The target is a bacterial cyclic nucleotide-binding domain-containing protein.

Target sequence: MLEADYLQKSDEILQNLREIPLLKSFDEKDLQGLSRMSAIKRYEQGEFIIDEKFQDNWIYFLISGLVRITKGGKEIRVLRRRGDIFGEMSVIDDSTRSASAYAIDETVCLAMNTSRIDKLLGNEKFAFYSILYKSFAETLAERLRSTTKELVEAKGKIEQLQFELDQLKSDR

Starting antibody Fv, numbered sequentially along each chain: VH: EVKLVESGGGLVQPGGSLSLSCAASGFTLSDYYMTWVRQPPGKALEWLALIVEFSGTETTEYSASVKGRFTISRDNSQSILYLQMNALRAEDSATYYCTRGTDGSNIMEYWGQGTTLTVSS VL: DIQMTQSPASLSVSVGETVTITCRATKNIFNSLAWYQQKQGRSPQLLVYAANVLEDGVPSRFSGSGSGTQFSLRINSLQSEDFGNYYCQHHKVNTATFGGGTKLEIK

Modelled complex:
């Protein structure tokens, strides 16, 4: 019974890991390694996920819902896409300056326990950091594509306005 | 690029039936909240129905104005959302929009162009 | 169960003015509110979600505020392309309810 419950929870975690777009390139062996340090966490509307005053050792991937990130009472951003990562600074920068996170809507996260990384053998540690840094790279690449698209559109509008201005001047 | 295209609107007599389709592209249909919203000429938006899947479990919800008459469904393999409308009334005359929410909420990020239904004797 | 009440129903303003549209919920919806703009003959477009977060590509002259049961959409320095209808909507997980709309007319 306990072994069957563990296998059922492990299968649920693996299923959710496969649903994270940034993790789709990892094979089943690597995903099973990550599932052993992972949990599914559910939050009701308005519930804290991370309180900046009480740091935990979890990194979070958004599975569904909405998460607001705040620091010192100031709103930083809202996360709404499956696979959006938060709480990562406790791993990257061993600092207590994490932001707070709370559920705007009913929210489901996949959480990975960073405190277990230091106690595991090096291969599992490298797999975890590989996932983290690949996730960051893909997120930044997508943000760069979006910003580049906006820049190209803005430049085109500037050229159009300049042309229209030149036409008005020549009509004098 | 996310794209939603509604079709199937037209003229129908009171008491009749009609099925609307929404062809979706640029995303996996089953990953998101999908809804139907209508707007009678010159009037406000009215949410009609939603369909969403969490952990393999499909949930549908309907507004009171259409519950029992309308059925939302989807074909995930063809990426098509449907609205089956039965027992149509004059007040069902409207433009019908297909919308995509997020994968966790009813924030209607993308809207189709709409298809128009007229119920007239 | 949750109803959304918008005011005003219509508003006539000049280009360059600042307008505020309000939305009231019958129950606490925390920050789960979106605003949509619909220009004549067009589909609605998302402007704001989570009460105060601007959707990508929305001009910064738009801003949302409020929480709980009272919400506002503010448009600073109105442009001619801003006329049309505006709708609030709560986006709690299993329901969606729109406000009655606000028609913004250019004087």

All structures and effects on binding are computed predictions, and none has been confirmed by experiment.

The first candidate combines VH D31P/VH E109Q/VL S32Y. In the starting design, VH D31 grazes target R82, VH E109 forms a salt bridge with target R80, and VL S32 hydrogen-bonds to target Q45 and D105. The predicted effect is a looser hold on the target. No reliable pose emerges. Lost charge pairing and crowding by tyrosine are both plausible causes, but the three mutations cannot be separated.

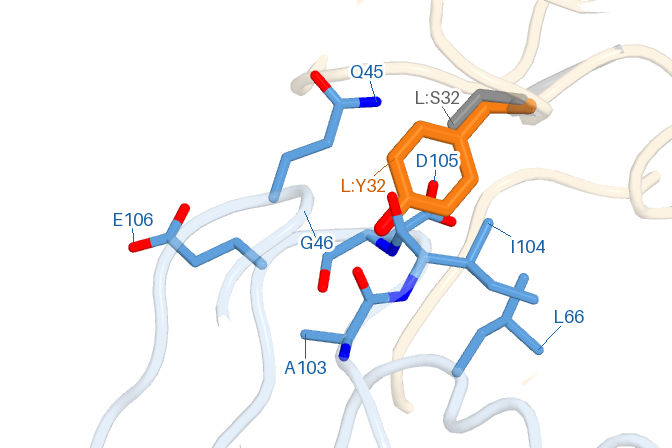
VL S32Y, overlaid on the earlier pose near target Q45, I104 and D105, with the old side chain gray, the new one orange and target residues blue. Only one of the repeated predictions is pictured each time, with dashes for its possible hydrogen bonds; only those that persist from model to model count as bonds in the text.

VL V93Y replaces a CDR-L3 valine that packs against target E106. Were the binder to take on this mutation, the expected result would be a loss of binding. The complex cannot be modelled with confidence; the ring may be too large for the space that valine occupies.

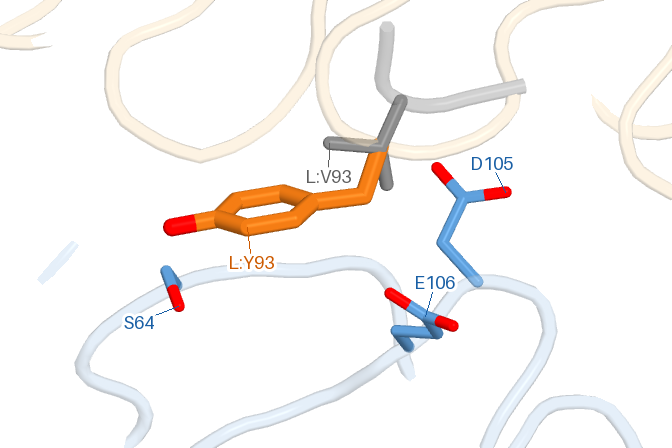
VL V93Y near target S64, D105 and E106.

VL Y49F removes the hydroxyl from a framework tyrosine lying against target V78 and R80. It can be regarded as a predicted upgrade to binding, and it is carried forward. Phenylalanine keeps only the R80 contact, while VH S105 gains a hydrogen bond to target D105 and VL F30 gains packing on target I104. The benefit may come from this resettling of the interface more than from the ring itself.

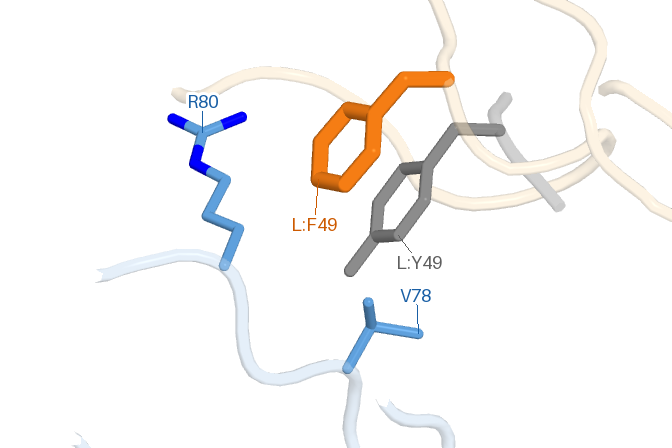
VL Y49F beside target V78 and R80.

VH S105A/VH E109T/VL E55D alters three polar contacts: VH S105 hydrogen-bonds to target D105, VH E109 pairs with target R80 and R81, and VL E55 also pairs with R80. With these mutations in place, the target is predicted to be engaged less well than by the best design so far. The pose is uncertain. Removing a hydroxyl and one carboxylate while shortening another probably weakens the polar network, although no single mutation can be blamed.

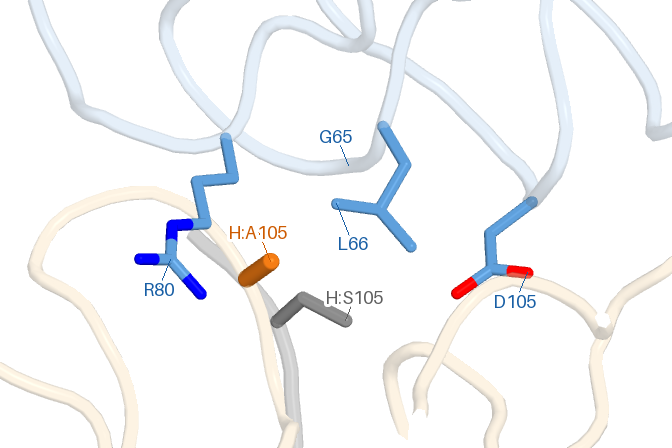
VH S105A near target G65, L66, R80 and D105.

VH D103E lengthens a CDR-H3 acid that packs against target R81 and R82 and makes backbone-mediated hydrogen bonds with R82. In this event, affinity is expected to increase, and the mutation is kept. Glutamate retains only the packing on R82, and VH G104 loses a backbone hydrogen bond to target G65. These contacts do not explain the gain, though a longer acid may be better placed among the arginines.

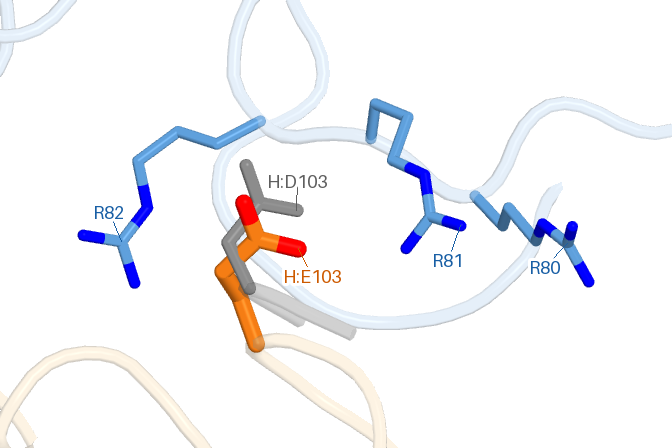
VH D103E beside target R80, R81 and R82.

In VH D31G/VL I29V/VL F30Y, the outgoing aspartate forms a salt bridge with target R82, the isoleucine backbone hydrogen-bonds to target Q45, and the phenylalanine rests on target Q45, G46, Y102 and I104. When these mutations enter the best design so far, predicted binding declines. Valine keeps the backbone bond, but glycine gives up the salt bridge, tyrosine reaches only Q45 and G46, and VL K92 loses its hydrogen bond to Q45. New packing on target I63, L66 and E106 apparently does not compensate. The lost polar contacts are possible causes, but none is tested alone.

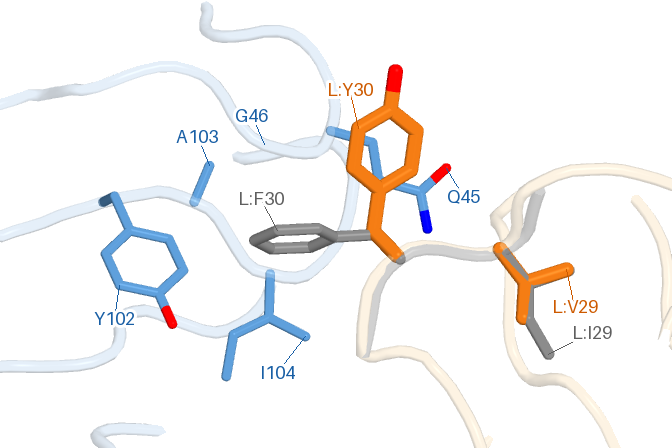
VL F30Y/VL I29V near target Q45, G46, Y102 and I104.

VL A50Y enlarges a CDR-L2 alanine that packs on target I104 and hydrogen-bonds through its backbone to target R68. The computed hold on the target is much looser. No credible pose is found, suggesting that a site fitted by a methyl group has no room for an aromatic ring.

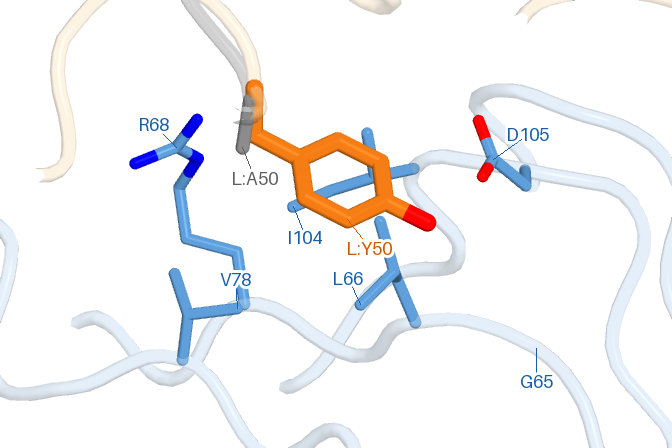
VL A50Y, overlaid on the earlier pose near target L66, R68, V78 and I104.

VH E53S changes a CDR-H2 residue with no persistent target contact. Were the binder to adopt it, predicted binding would be about the same. Serine makes no steady contact either, which probably accounts for the indifference, and the mutation is not kept.

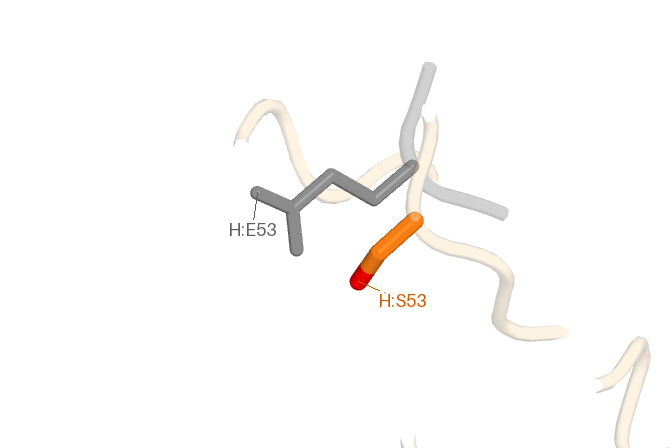
VH E53S, with no target residue close enough to be drawn.

VL K92R exchanges a CDR-L3 lysine that hydrogen-bonds to target Q45. The model rates it a large downgrade to binding. Arginine keeps the bond and adds packing on Q45, and packing on target L66 and V78 appears elsewhere. However, VL F30 leaves target Y102 and I104, and VL D56 approaches the like-charged target E150. The bulkier guanidinium group may shift the light chain unfavorably, but the contacts do not fully explain so large a loss.

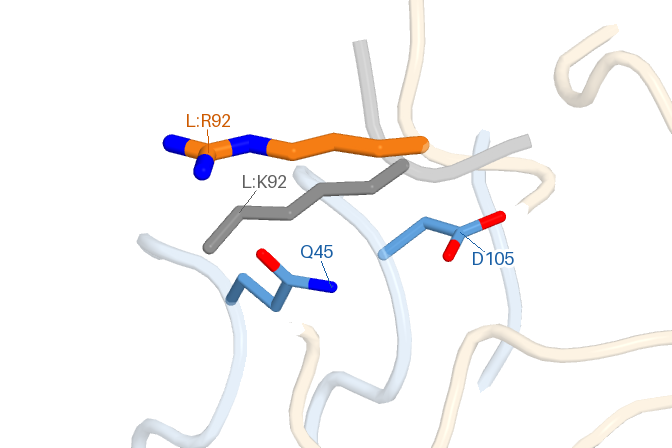
VL K92R near target Q45 and D105.

VH V52K/VL N31E/VL F49Y changes a valine with no steady target contact, an asparagine hydrogen-bonded to target R68, and the phenylalanine lying on target R80. With this set in place, the target is predicted to be engaged better, and all three mutations are carried forward. VL E31 forms a salt bridge with R68 and both packs on and hydrogen-bonds to target Y102. The restored VL Y49 packs on target L66 and R80 and hydrogen-bonds to R80, while VH K52 makes no steady contact. The new charge pair is a plausible contributor, but it is not isolated. Since tyrosine fared worse than phenylalanine earlier, its value may depend on its surroundings.

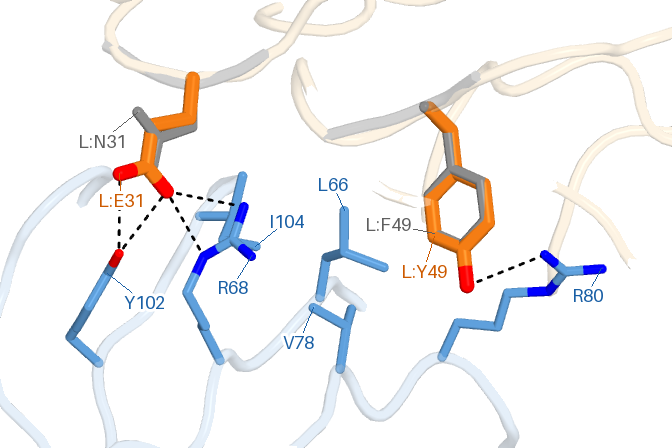
VL F49Y/VL N31E near target L66, R68, R80 and Y102.

VL S32H replaces the CDR-L1 serine that now hydrogen-bonds to target Q45, D105 and the backbone of I104. With this substitution, affinity is expected to decrease sharply. The model gives no dependable pose. Histidine can form hydrogen bonds, but its ring probably cannot fit where the small hydroxyl does.

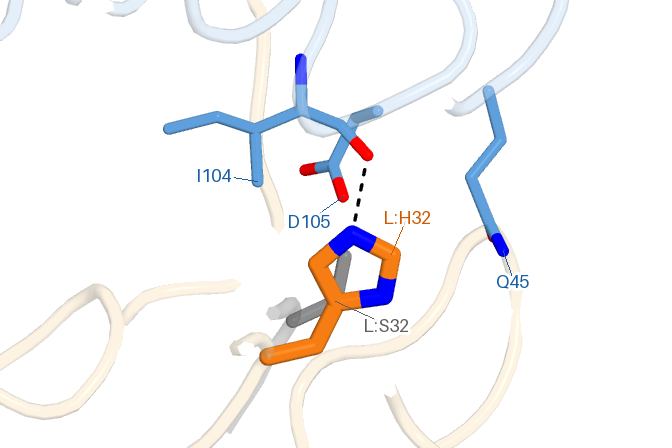
VL S32H near target Q45, I104 and D105.

VH E103M removes a glutamate that, in the best design so far, forms a salt bridge with target R81 and packs on R82. When it is introduced, modelled binding declines. Methionine preserves the packing but not the bridge. VH E109 also loses its bridge to R81, although an unfavorable approach of VH R100 to that arginine disappears. Side-chain length without negative charge thus seems insufficient here.

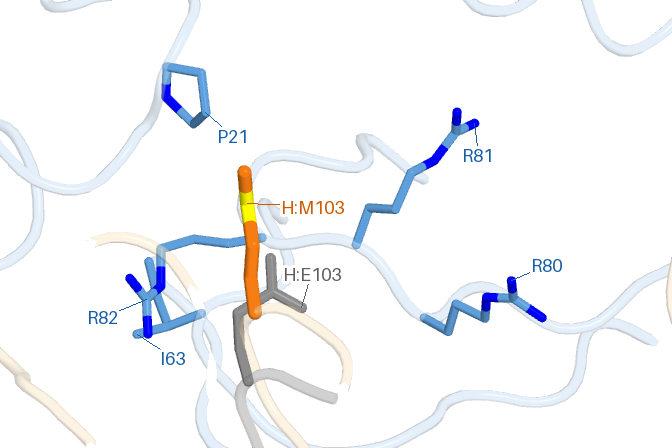
VH E103M near target R80, R81 and R82.

VH G104S adds a side chain to a CDR-H3 glycine that only brushes target S64 and G65. The predicted hold on the target is looser. Serine packs on both and hydrogen-bonds to the G65 backbone, and VH E103 gains a backbone bond to target R82. Meanwhile, VH S105 loses its bond to target D105, and VL F30 leaves target Y102 and I104. The added contacts may come at the cost of a loop shape that glycine permits.

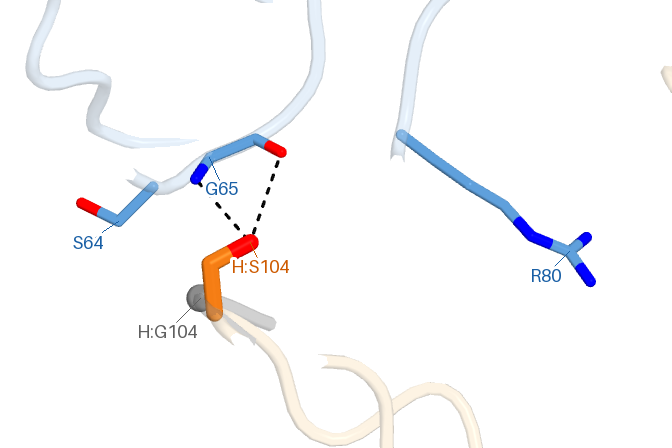
VH G104S near target S64, G65 and R80.

VL A50Y is next tried in the design carrying VL E31 and VL Y49, where the alanine still packs on target I104 and makes its backbone bond to R68. Were this design to take on the mutation, the predicted result would be a large loss of binding. The pose is again unresolved, consistent with a lack of space in both backgrounds.

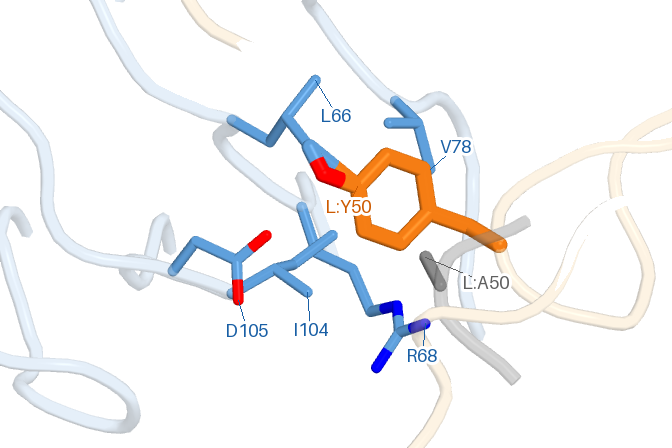
VL A50Y near target L66, R68, V78 and I104.

VL S32W puts an indole in place of the serine bonded to target Q45, D105 and the I104 backbone. It amounts to a severe predicted downgrade, with no trustworthy pose. Tyrosine, histidine and tryptophan at this position all accompany losses, the latter two as single mutations, which points to a tight polar site.

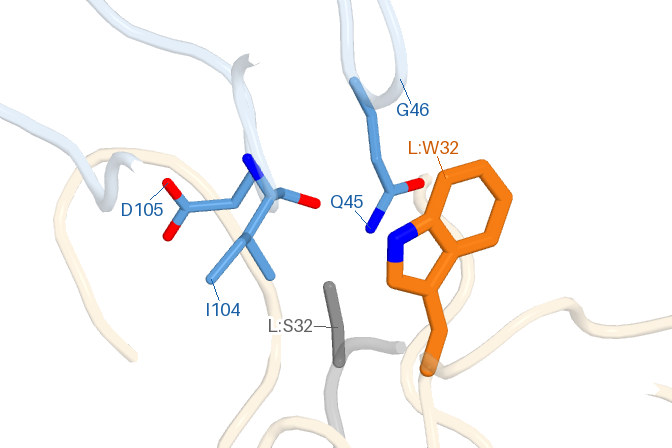
VL S32W near target Q45, G46, I104 and D105.

VL F30G removes the ring that covers target Q45, G46, Y102 and I104. With glycine in place, the target is predicted to be engaged about as well as by the best design so far, which is retained. Glycine only skims Q45, VL Y49 leaves target L66, and VL E31 nears the like-charged target E75, while VH E103 gains a backbone bond to target R82. The contacts do not explain this tolerance. It suggests that the ring contributes little, and that its displacement in earlier candidates is unlikely to be the whole reason for their losses.

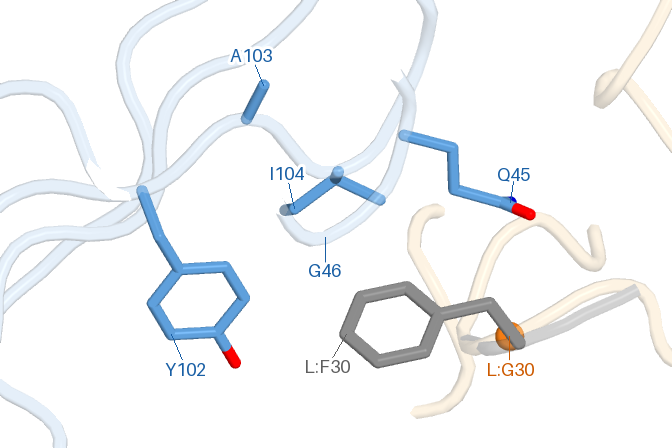
VL F30G near target Q45, G46, Y102 and I104.

The best design overall carries VH V52K/VH D103E/VL N31E, with VL Y49 back to its starting identity. It has a confidently modelled interface and is predicted to bind far better than the starting design.

Final sequence: VH: EVKLVESGGGLVQPGGSLSLSCAASGFTLSDYYMTWVRQPPGKALEWLALIKEFSGTETTEYSASVKGRFTISRDNSQSILYLQMNALRAEDSATYYCTRGTEGSNIMEYWGQGTTLTVSS VL: DIQMTQSPASLSVSVGETVTITCRATKNIFESLAWYQQKQGRSPQLLVYAANVLEDGVPSRFSGSGSGTQFSLRINSLQSEDFGNYYCQHHKVNTATFGGGTKLEIK

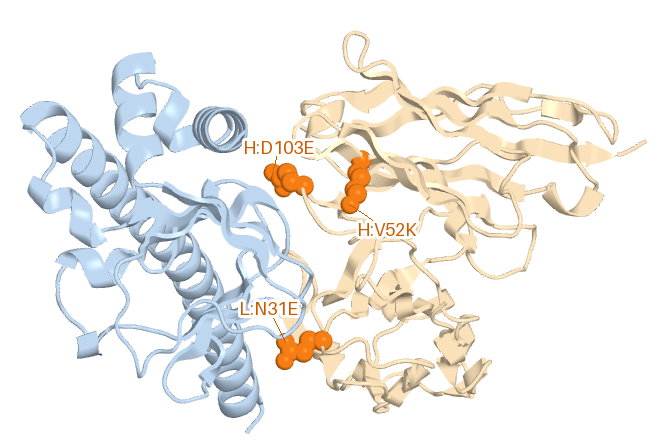
The final complex, with the target pale blue, the binder pale orange and side chains that differ from the start shown as orange spheres.

The predictions favor acidic side chains facing the target's arginines. VH E109 and VL E55 pair with target R80, VH E103 and VH E109 with R81, VH D31 with R82, and VL E31 with R68. The evidence is most direct at VH 103, where glutamate is preferred to both aspartate and methionine.

Around target Q45, I104 and D105, the predictions favor close-fitting partners: serine at VL 32, alanine at VL 50 and lysine at VL 92, with VH S105 and VL H91 also hydrogen-bonding to D105. An aromatic residue at VL 49 lies on target R80, and VH I107, VL V53 and VH F54 cover the hydrophobic target residues L66, V78, and I63 with V108, respectively. VH 53 and VL 30 each tolerate a smaller residue. The changes to avoid, on these predictions, are rings at VL 32, VL 50 and VL 93, arginine at VL 92, serine in place of VH G104, and loss of negative charge opposite target R80, R81 and R82.